The starting design was an antibody Fv set against a MerR family transcriptional regulator from Bacillota, possibly a single domain of that protein.

Target sequence: MTLREICETLEVSRRAIQGYENAGLVKATGRNKYGHLLYDDKAKERIAKIRFYQQLGLSIADITSIIDAPNQVVRNVLEQQVQKLVKEQMKMDDLIKEANQIIDRLKNENDK

Starting design: VH: QVQLQESGPGLVAPSQSLSITCTVSGFSESIPSVNWVRQPPGKGLEWLGMILSSGNTYYNSALKSRLSISKDNSKSQVFLKMNSLHTDDTARYYCARSKHLAFAYWGQGTTLTVSS VL: DIVLTQSPASLSASVGETVTITCRASGNIVGLLAWYQQKQGKSPQLLVYYGSRLLDGVPSRFSGSGSGTQYSLKINSLQPDDFGSYYCQHLLVLPLTFGGGTKLEIK

A model of the two together, with the target as the first chain:
Amino acid sequence: MTLREICETLEVSRRAIQGYENAGLVKATGRNKYGHLLYDDKAKERIAKIRFYQQLGLSIADITSIIDAPNQVVRNVLEQQVQKLVKEQMKMDDLIKEANQIIDRLKNENDK
Amino acid sequence: QVQLQESGPGLVAPSQSLSITCTVSGFSESIPSVNWVRQPPGKGLEWLGMILSSGNTYYNSALKSRLSISKDNSKSQVFLKMNSLHTDDTARYYCARSKHLAFAYWGQGTTLTVSS
Amino acid sequence: DIVLTQSPASLSASVGETVTITCRASGNIVGLLAWYQQKQGKSPQLLVYYGSRLLDGVPSRFSGSGSGTQYSLKINSLQPDDFGSYYCQHLLVLPLTFGGGTKLEIK
Repeated sequence: MTLREICETLEVSRRAIQGYENAGLVKATGRNKYGHLLYDDKAKERIAKIRFYQQLGLSIADITSIIDAPNQVVRNVLEQQVQKLVKEQMKMDDLIKEANQIIDRLKNENDK
Repeated sequence: QVQLQESGPGLVAPSQSLSITCTVSGFSESIPSVNWVRQPPGKGLEWLGMILSSGNTYYNSALKSRLSISKDNSKSQVFLKMNSLHTDDTARYYCARSKHLAFAYWGQGTTLTVSS
Repeated sequence: DIVLTQSPASLSASVGETVTITCRASGNIVGLLAWYQQKQGKSPQLLVYYGSRLLDGVPSRFSGSGSGTQYSLKINSLQPDDFGSYYCQHLLVLPLTFGGGTKLEIK
């Protein structure tokens, strides 16, 4: 598949794939007769894996450290990421409470 | 809103050829990627192949020798062609479009019966 | 090719029960798994994408889970409208294969 086709089928941006290549996480497999970059199934699988880790909130640096690492290393990094996401969820819950209190106050002011 | 609608001959004799049309609407530029799926009566779903926005086609290797997918952007149509039909090709044929890395949009399907 | 093994192939349950359907992949599909519901005589309808994300408008009693090679669809408190067939599909590499299906019938 060409770069454009990878972007279409994996729903990733061209910029994202270029960023992965610049970080050394993935490499195009070749070029077609028009000079377009080609990616084989292994490259596609690797891009999908990188995208999955990014969707969990891992940085490119984190992904570089775990993409080829043993399962124990991957597990440790993901456990830390889960703890971070739980803290962010708690912050969002607090923000929702604060916004609802303001909404309730404004409703009472409009009734006056 | 993306919509897909299949149309086909309904009944075809063995050894003949099939052409099913998927009419796509609700897009603003070129036809997006389209997948073909079939389902024999009382059985599961089988992915047949796809055509990408580039026009490049990819097929299920088990059926590749008999399948051809093409499109006509001016008519907003995608075509599935299958040669050398068997009674085993009797199925409901669907076209589907991906979003969120899943087939989020399906046509209603068209039934093909292969019988003498 | 990545093969998806769904289990059970059929399941009988009563309204109000909770059921779980499993999908096992022959290789790591990196969470690129979808679940579909198909009612008799109708087209498949997407329920879950990315293994666990619920499509807008799908009742919250449906949930997907799993990672790597093991995925599940759970239906809490079954409703009459939930009876039909369920399929998993991976979307990692070609061919984009489906599981064999699970028929959920009223007891």

Residues are numbered sequentially along each chain, not by an antibody convention. All structures and binding effects described here were computed rather than measured, and they may be mistaken.

The heavy chain lay along the target's acidic N-terminal stretch. In CDR-H2, Ser54, Asn56 and Tyr58 hydrogen-bonded to target Glu5, Ser53 bonded to Glu8, and Leu52 rested against both glutamates and Thr9. In CDR-H3, His100 and Leu101 made backbone hydrogen bonds to target Glu11. The light chain reached target Met1 and covered a helical surface running from Asp41 to Gln55.

## Variant 1

The first variant combined heavy-chain S54D + light-chain L94I. Ser54 had hydrogen-bonded to target Glu5, and Leu94 had leaned on target Met1. Predicted affinity was far lower than for the starting design, which remained the running best. No reliable pose emerged, so the loss could not be traced to either mutation.

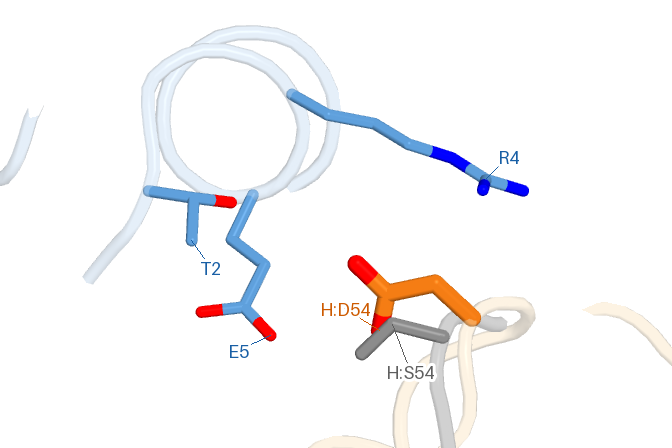
Heavy-chain S54D, overlaid on the earlier pose near target Thr2, Arg4 and Glu5, with the old side chain gray, the new one orange and target residues blue. Here and below, any dashes link polar atoms that lie close in one sampled model; some don't hold up in repeat predictions, and the text doesn't count them.

## Variant 2

Heavy-chain S54D + light-chain G31M replaced the same Glu5-bonding serine, along with a CDR-L1 glycine that had no consistent target contact. This variant ranked lower and was set aside. Its placement on the target was uncertain, leaving the cause unexplained.

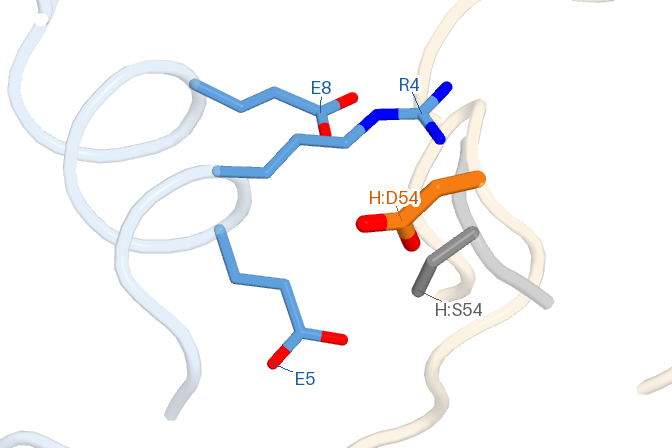
Heavy-chain S54D, overlaid on the earlier pose beside target Arg4, Glu5 and Glu8.

## Variant 3

Light-chain L91R changed a single CDR-L3 leucine that made no regular contact with the target. The result was a poorer predicted binder, with no dependable pose. Leu91 may have supported the neighbouring loops in a way that a long, charged arginine could not.

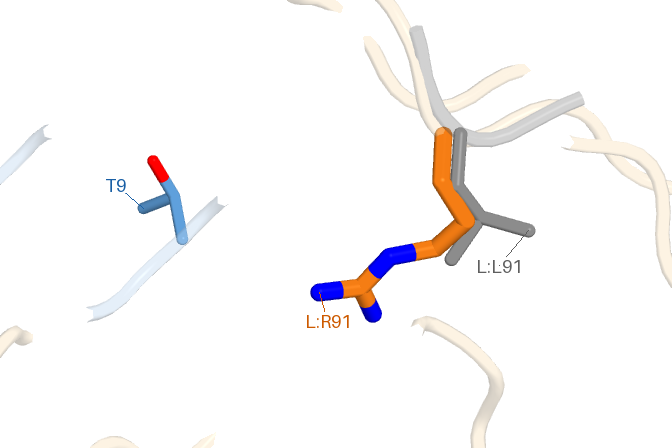
Light-chain L91R, shown with target Thr9.

## Variant 4

In heavy-chain S54D + light-chain L32Y, the serine bonded to target Glu5 was exchanged together with a leucine that only grazed target Leu10 and Ala48. The pair was expected to reduce affinity greatly. The complex could not be modelled with confidence, so neither new side chain could be judged on its own.

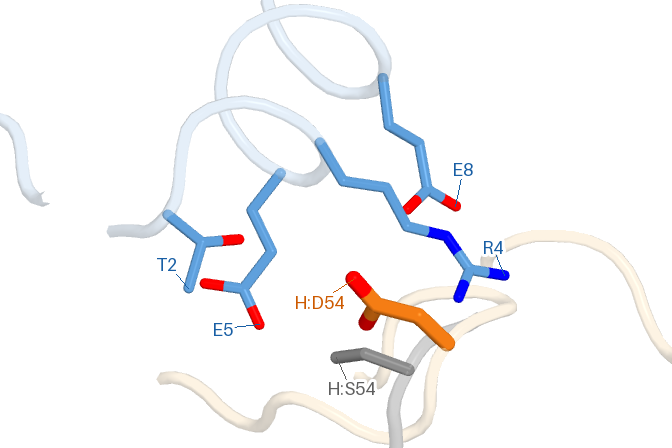
Heavy-chain S54D, overlaid on the earlier pose among target Thr2, Arg4, Glu5 and Glu8.

## Variant 5

Heavy-chain S54D + light-chain L91R again altered the serine at target Glu5 and the leucine without a regular target partner. It underperformed in silico and gave no trustworthy pose. Since L91R had also ranked lower alone, the arginine may have been enough to account for this. The starting design stayed the running best.

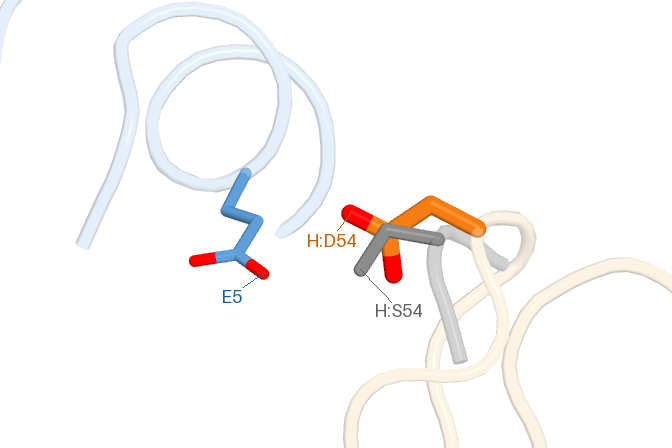
Heavy-chain S54D next to target Glu5.

## Variant 6

Heavy-chain A102G + light-chain G31M changed two residues that had no consistent contact with the target. Predicted affinity was higher, and the variant became the running best.

Gly102 still had no regular partner, but Met31 packed against target Phe52. Light-chain Val30 gave up Phe52 and gained Ala48, while light-chain Tyr50 lost its hydrogen bond to Arg51. A flexible, nonpolar methionine suits an aromatic ring and plausibly helped. However, G31M had been part of the lower-ranking variant 2, and an indirect contribution from A102G could not be excluded.

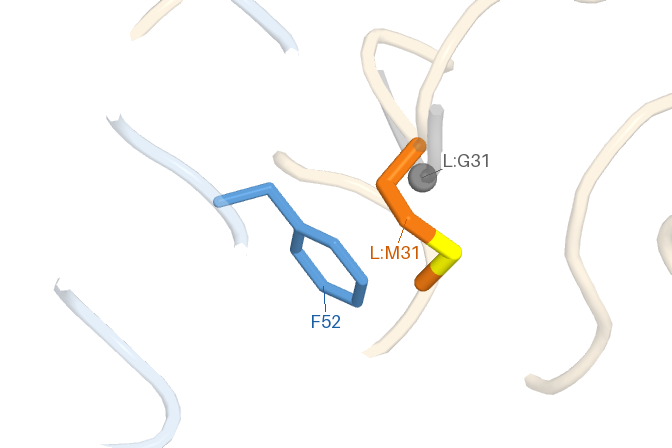
Light-chain G31M beside target Phe52.

## Variant 7

Heavy-chain S53G + Y58S shortened two CDR-H2 side chains. Ser53 had bonded to target Glu8 through both side chain and backbone, while Tyr58 had packed on Met1 and bonded to Glu5. The variant ranked far below the running best, and no convincing pose was found. Removing the serine hydroxyl and the tyrosine's ring and reach probably stripped away useful contacts, though their shares could not be separated.

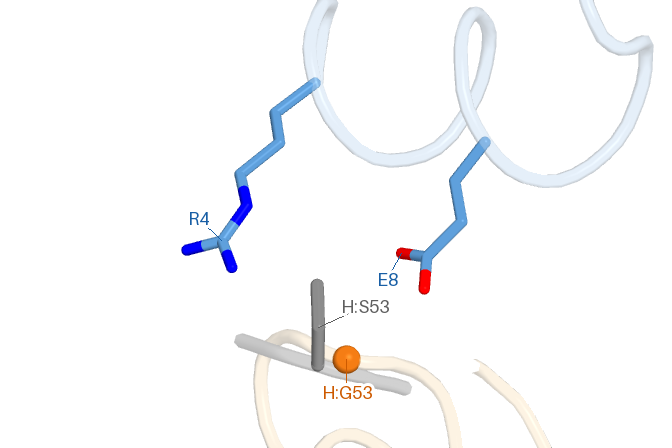
Heavy-chain S53G with target Arg4 and Glu8.

## Variant 8

Light-chain L32Y + V93I enlarged the leucine that brushed target Leu10 and Ala48 and the valine that lay against target Asp41. This variant outperformed the running best in silico and took its place.

Tyr32 packed on Leu10 and Ala48 and hydrogen-bonded to both the Leu10 backbone and Arg51. Ile93 kept the Asp41 contact, and heavy-chain Ser54 gained packing on Glu5. The tyrosine seemed the likelier contributor, since its ring covered a nonpolar patch while its hydroxyl could reach polar partners. It was not tested alone, however, and variant 4 suggested that its value depended on the surrounding sequence.

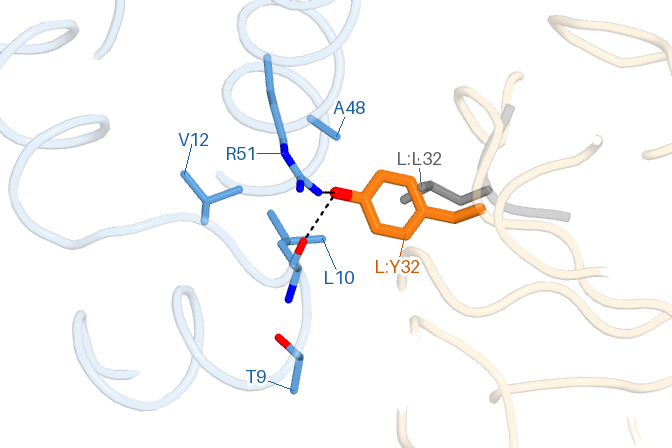
Light-chain L32Y among target Thr9, Leu10, Val12, Ala48 and Arg51.

## Variant 9

Heavy-chain S54V + light-chain Y32D replaced the serine that bonded to and packed on target Glu5, and the tyrosine that engaged Leu10, Ala48 and Arg51. It was a much poorer predicted binder, without a credible pose. Valine has no hydroxyl to offer a glutamate, and a short, charged aspartate is ill suited to covering leucine and alanine. Either change could have been responsible.

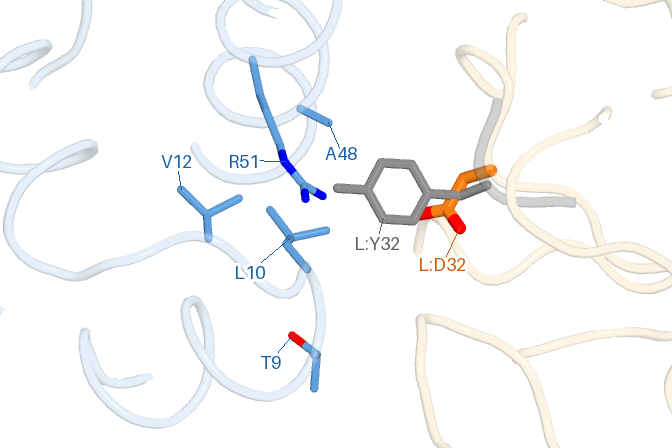
Light-chain Y32D, overlaid on the earlier pose near target Leu10, Ala48 and Arg51.

## Variant 10

Heavy-chain S54D was made by itself, at a serine that still bonded to and packed on target Glu5. The mutation was expected to enhance affinity, and it joined A102G, G31M, L32Y and V93I in the running best.

Asp54 lost the hydrogen bond but packed on both Arg4 and Glu5. Attraction to the positive Arg4 may have outweighed the nearby negative charge of Glu5, although no salt bridge was identified. All four earlier variants containing S54D had ranked lower, each with a second mutation and on the starting sequence. Its predicted benefit therefore appeared to depend on context.

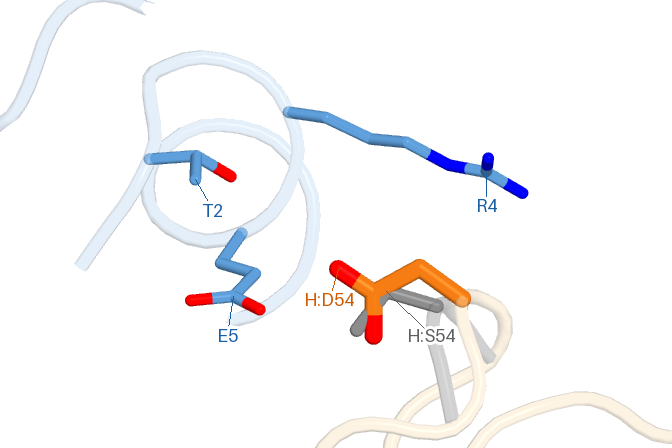
Heavy-chain S54D near target Thr2, Arg4 and Glu5.

## Variant 11

Heavy-chain D54G + H100T altered the aspartate lying against target Arg4 and Glu5 and the histidine whose backbone bonded to Glu11. Predicted affinity fell, so neither mutation was kept. Thr100 preserved the backbone bond, whereas Gly54 made only a glancing contact with Arg4. Lost packing at position 54 was the more visible explanation, though the histidine side chain may also have mattered.

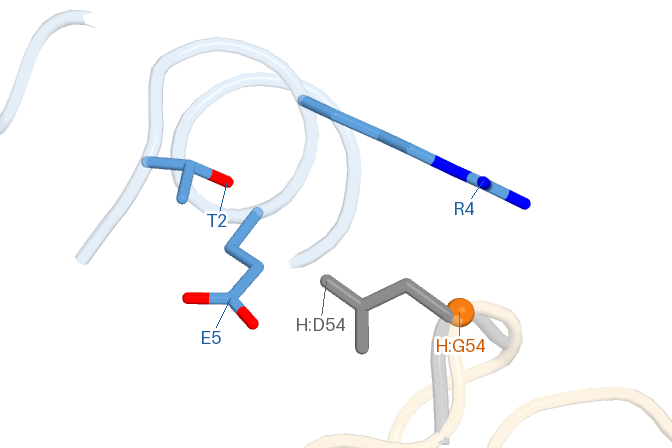
Heavy-chain D54G with target Thr2, Arg4 and Glu5.

## Variant 12

Next came light-chain Y50T + L92Y. Tyr50 had packed on and hydrogen-bonded to target Gln55, while Leu92 had packed on Glu45 and made a backbone bond to Lys44. The variant ranked much lower, and its binding geometry was unresolved. Threonine may have been too short to reach Gln55, or tyrosine too bulky against the target helix.

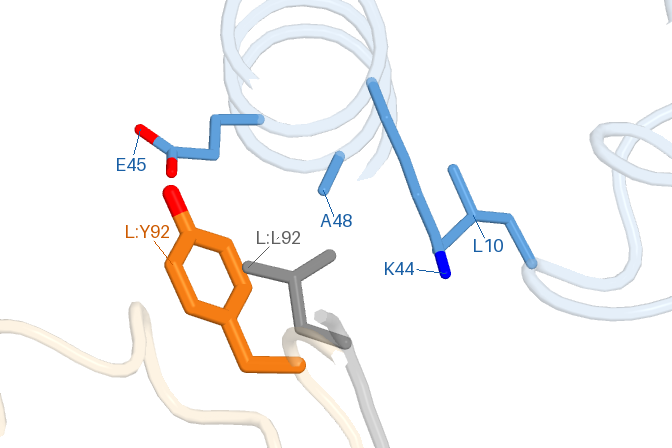
Light-chain L92Y near target Leu10, Lys44, Glu45 and Ala48.

## Variant 13

Light-chain L92D + I93N put polar residues in place of the leucine at target Lys44 and Glu45 and the isoleucine at Asp41. The variant underperformed badly in silico, and the model settled on no reliable arrangement. Both mutations removed nonpolar packing surface, and Asp92 would have brought more negative charge toward Glu45 and Asp41, which may have compounded the loss.

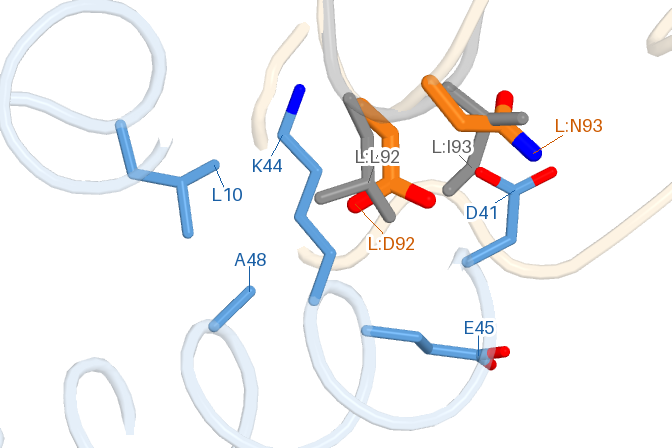
Light-chain L92D + I93N, overlaid on the earlier pose near target Asp41, Lys44 and Glu45.

## Variant 14

Heavy-chain L52S + N56S changed the leucine spanning target Glu5, Glu8 and Thr9 and the asparagine that bonded to and packed on Glu5. Predicted affinity dropped sharply.

Both serines hydrogen-bonded to Glu5, but Ser52 no longer packed on Glu8 or Thr9, and Ser56 lost its packing on Glu5. Heavy-chain Ser53 also lost its backbone bond to Glu8. Across the interface, light-chain Val30 traded Lys49 for Phe52, and light-chain Arg53 came close to the like-charged target Arg51. An extra hydrogen bond apparently could not make up for a looser, shifted fit.

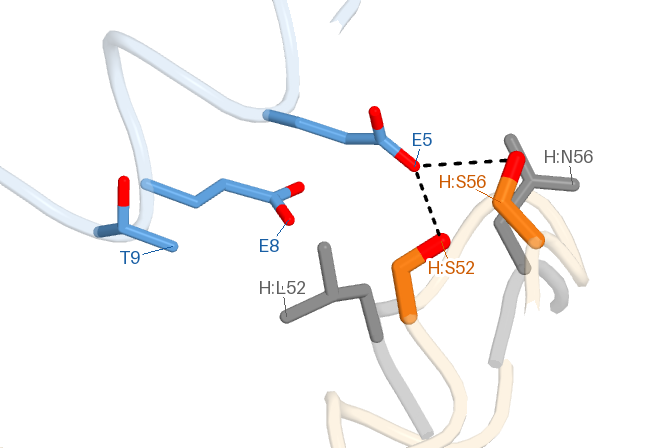
Heavy-chain L52S + N56S facing target Glu5, Glu8 and Thr9.

## Variant 15

Heavy-chain Y58V + light-chain Y32H replaced two tyrosines. Tyr58 had packed on target Met1 and Glu5 and bonded to the latter. Tyr32 had covered Leu10 and Ala48 and bonded to the Leu10 backbone. The variant was a far poorer predicted binder.

Val58 had no lasting target contact, and His32 retained only Ala48. Heavy-chain Ser98 gained a bond to Glu11, but heavy-chain Leu52, Ser53 and Asp54 each lost a contact. The smaller side chains probably lacked the reach that let each tyrosine pack and hydrogen-bond at once.

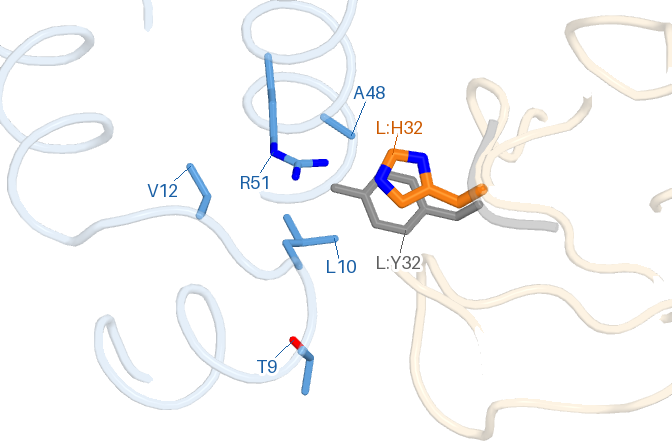
Light-chain Y32H near target Leu10, Ala48 and Arg51.

## Variant 16

Light-chain L92Y + I93K revisited the leucine at target Lys44 and Glu45 and the isoleucine at Asp41. It was expected to reduce affinity severely, and its pose remained uncertain. Lysine might in principle have paired with Asp41, but no benefit was evident. L92Y had also appeared in variant 12, making its bulk a shared but unproven suspect.

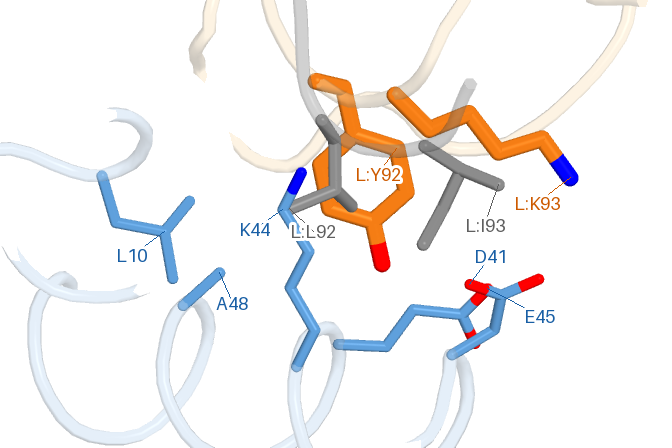
Light-chain L92Y + I93K near target Asp41, Lys44 and Glu45.

## Variant 17

Light-chain Y32K + L94F changed the tyrosine at target Leu10 and Ala48 and the leucine against target Met1. This variant ranked far lower and could not be placed with confidence. Lysine may have been a poor substitute for a ring on the nonpolar patch, while phenylalanine may have crowded Met1.

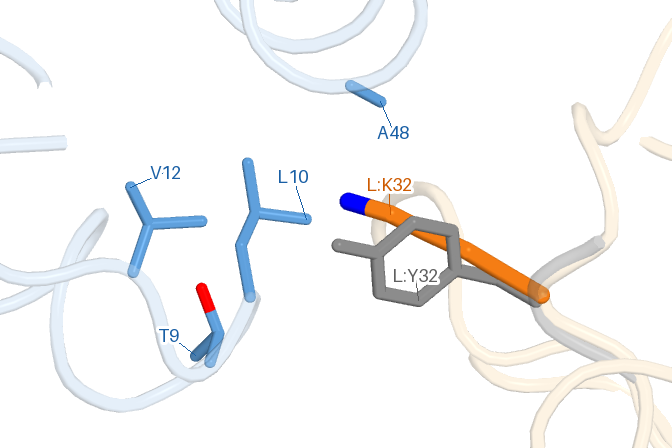
Light-chain Y32K, overlaid on the earlier pose near target Thr9, Leu10, Val12 and Ala48.

## The best design and what the target favored

Variant 10 was the best design overall, carrying heavy-chain S54D + A102G and light-chain G31M + L32Y + V93I. Its predicted affinity was far higher than that of the starting design, and its interface was modelled with moderate confidence.

Final design: VH: QVQLQESGPGLVAPSQSLSITCTVSGFSESIPSVNWVRQPPGKGLEWLGMILSDGNTYYNSALKSRLSISKDNSKSQVFLKMNSLHTDDTARYYCARSKHLGFAYWGQGTTLTVSS VL: DIVLTQSPASLSASVGETVTITCRASGNIVMYLAWYQQKQGKSPQLLVYYGSRLLDGVPSRFSGSGSGTQYSLKINSLQPDDFGSYYCQHLLILPLTFGGGTKLEIK

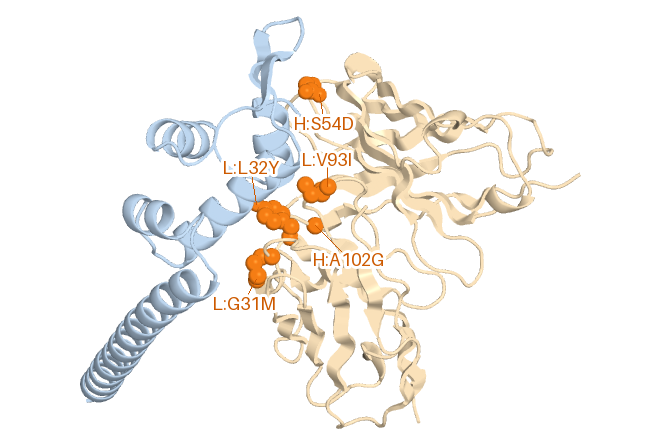
The whole final complex, with the target pale blue, the binder pale orange and side chains that differ from the start as orange spheres.

Along the target's N-terminal stretch, the predictions favored hydrogen bonds backed by close packing. Heavy-chain Leu52 supplied a nonpolar surface across Glu5, Glu8 and Thr9, and Ser53 a small hydroxyl near Arg4 and Glu8. Asn56 and Tyr58 offered polar groups that reached Glu5. Aspartate at heavy-chain 54, beside Arg4, was favored only once the other four mutations were present. Heavy-chain positions 100 and 101 held Glu11 through their backbones.

On the light chain, the predictions favored Tyr32 over target Leu10 and Ala48, a flexible nonpolar Met31 against Phe52, and Tyr50 reaching Gln55. Aliphatic side chains suited light-chain positions 30 and 92 to 94, even where they faced charged residues.

The predictions argued against shrinking the CDR-H2 contact residues, replacing light-chain Tyr32 with a smaller or charged residue, and putting charge or aromatic bulk into light-chain positions 91 to 94. Most of these preferences came from paired mutations, so they described favored combinations more firmly than the worth of any single residue.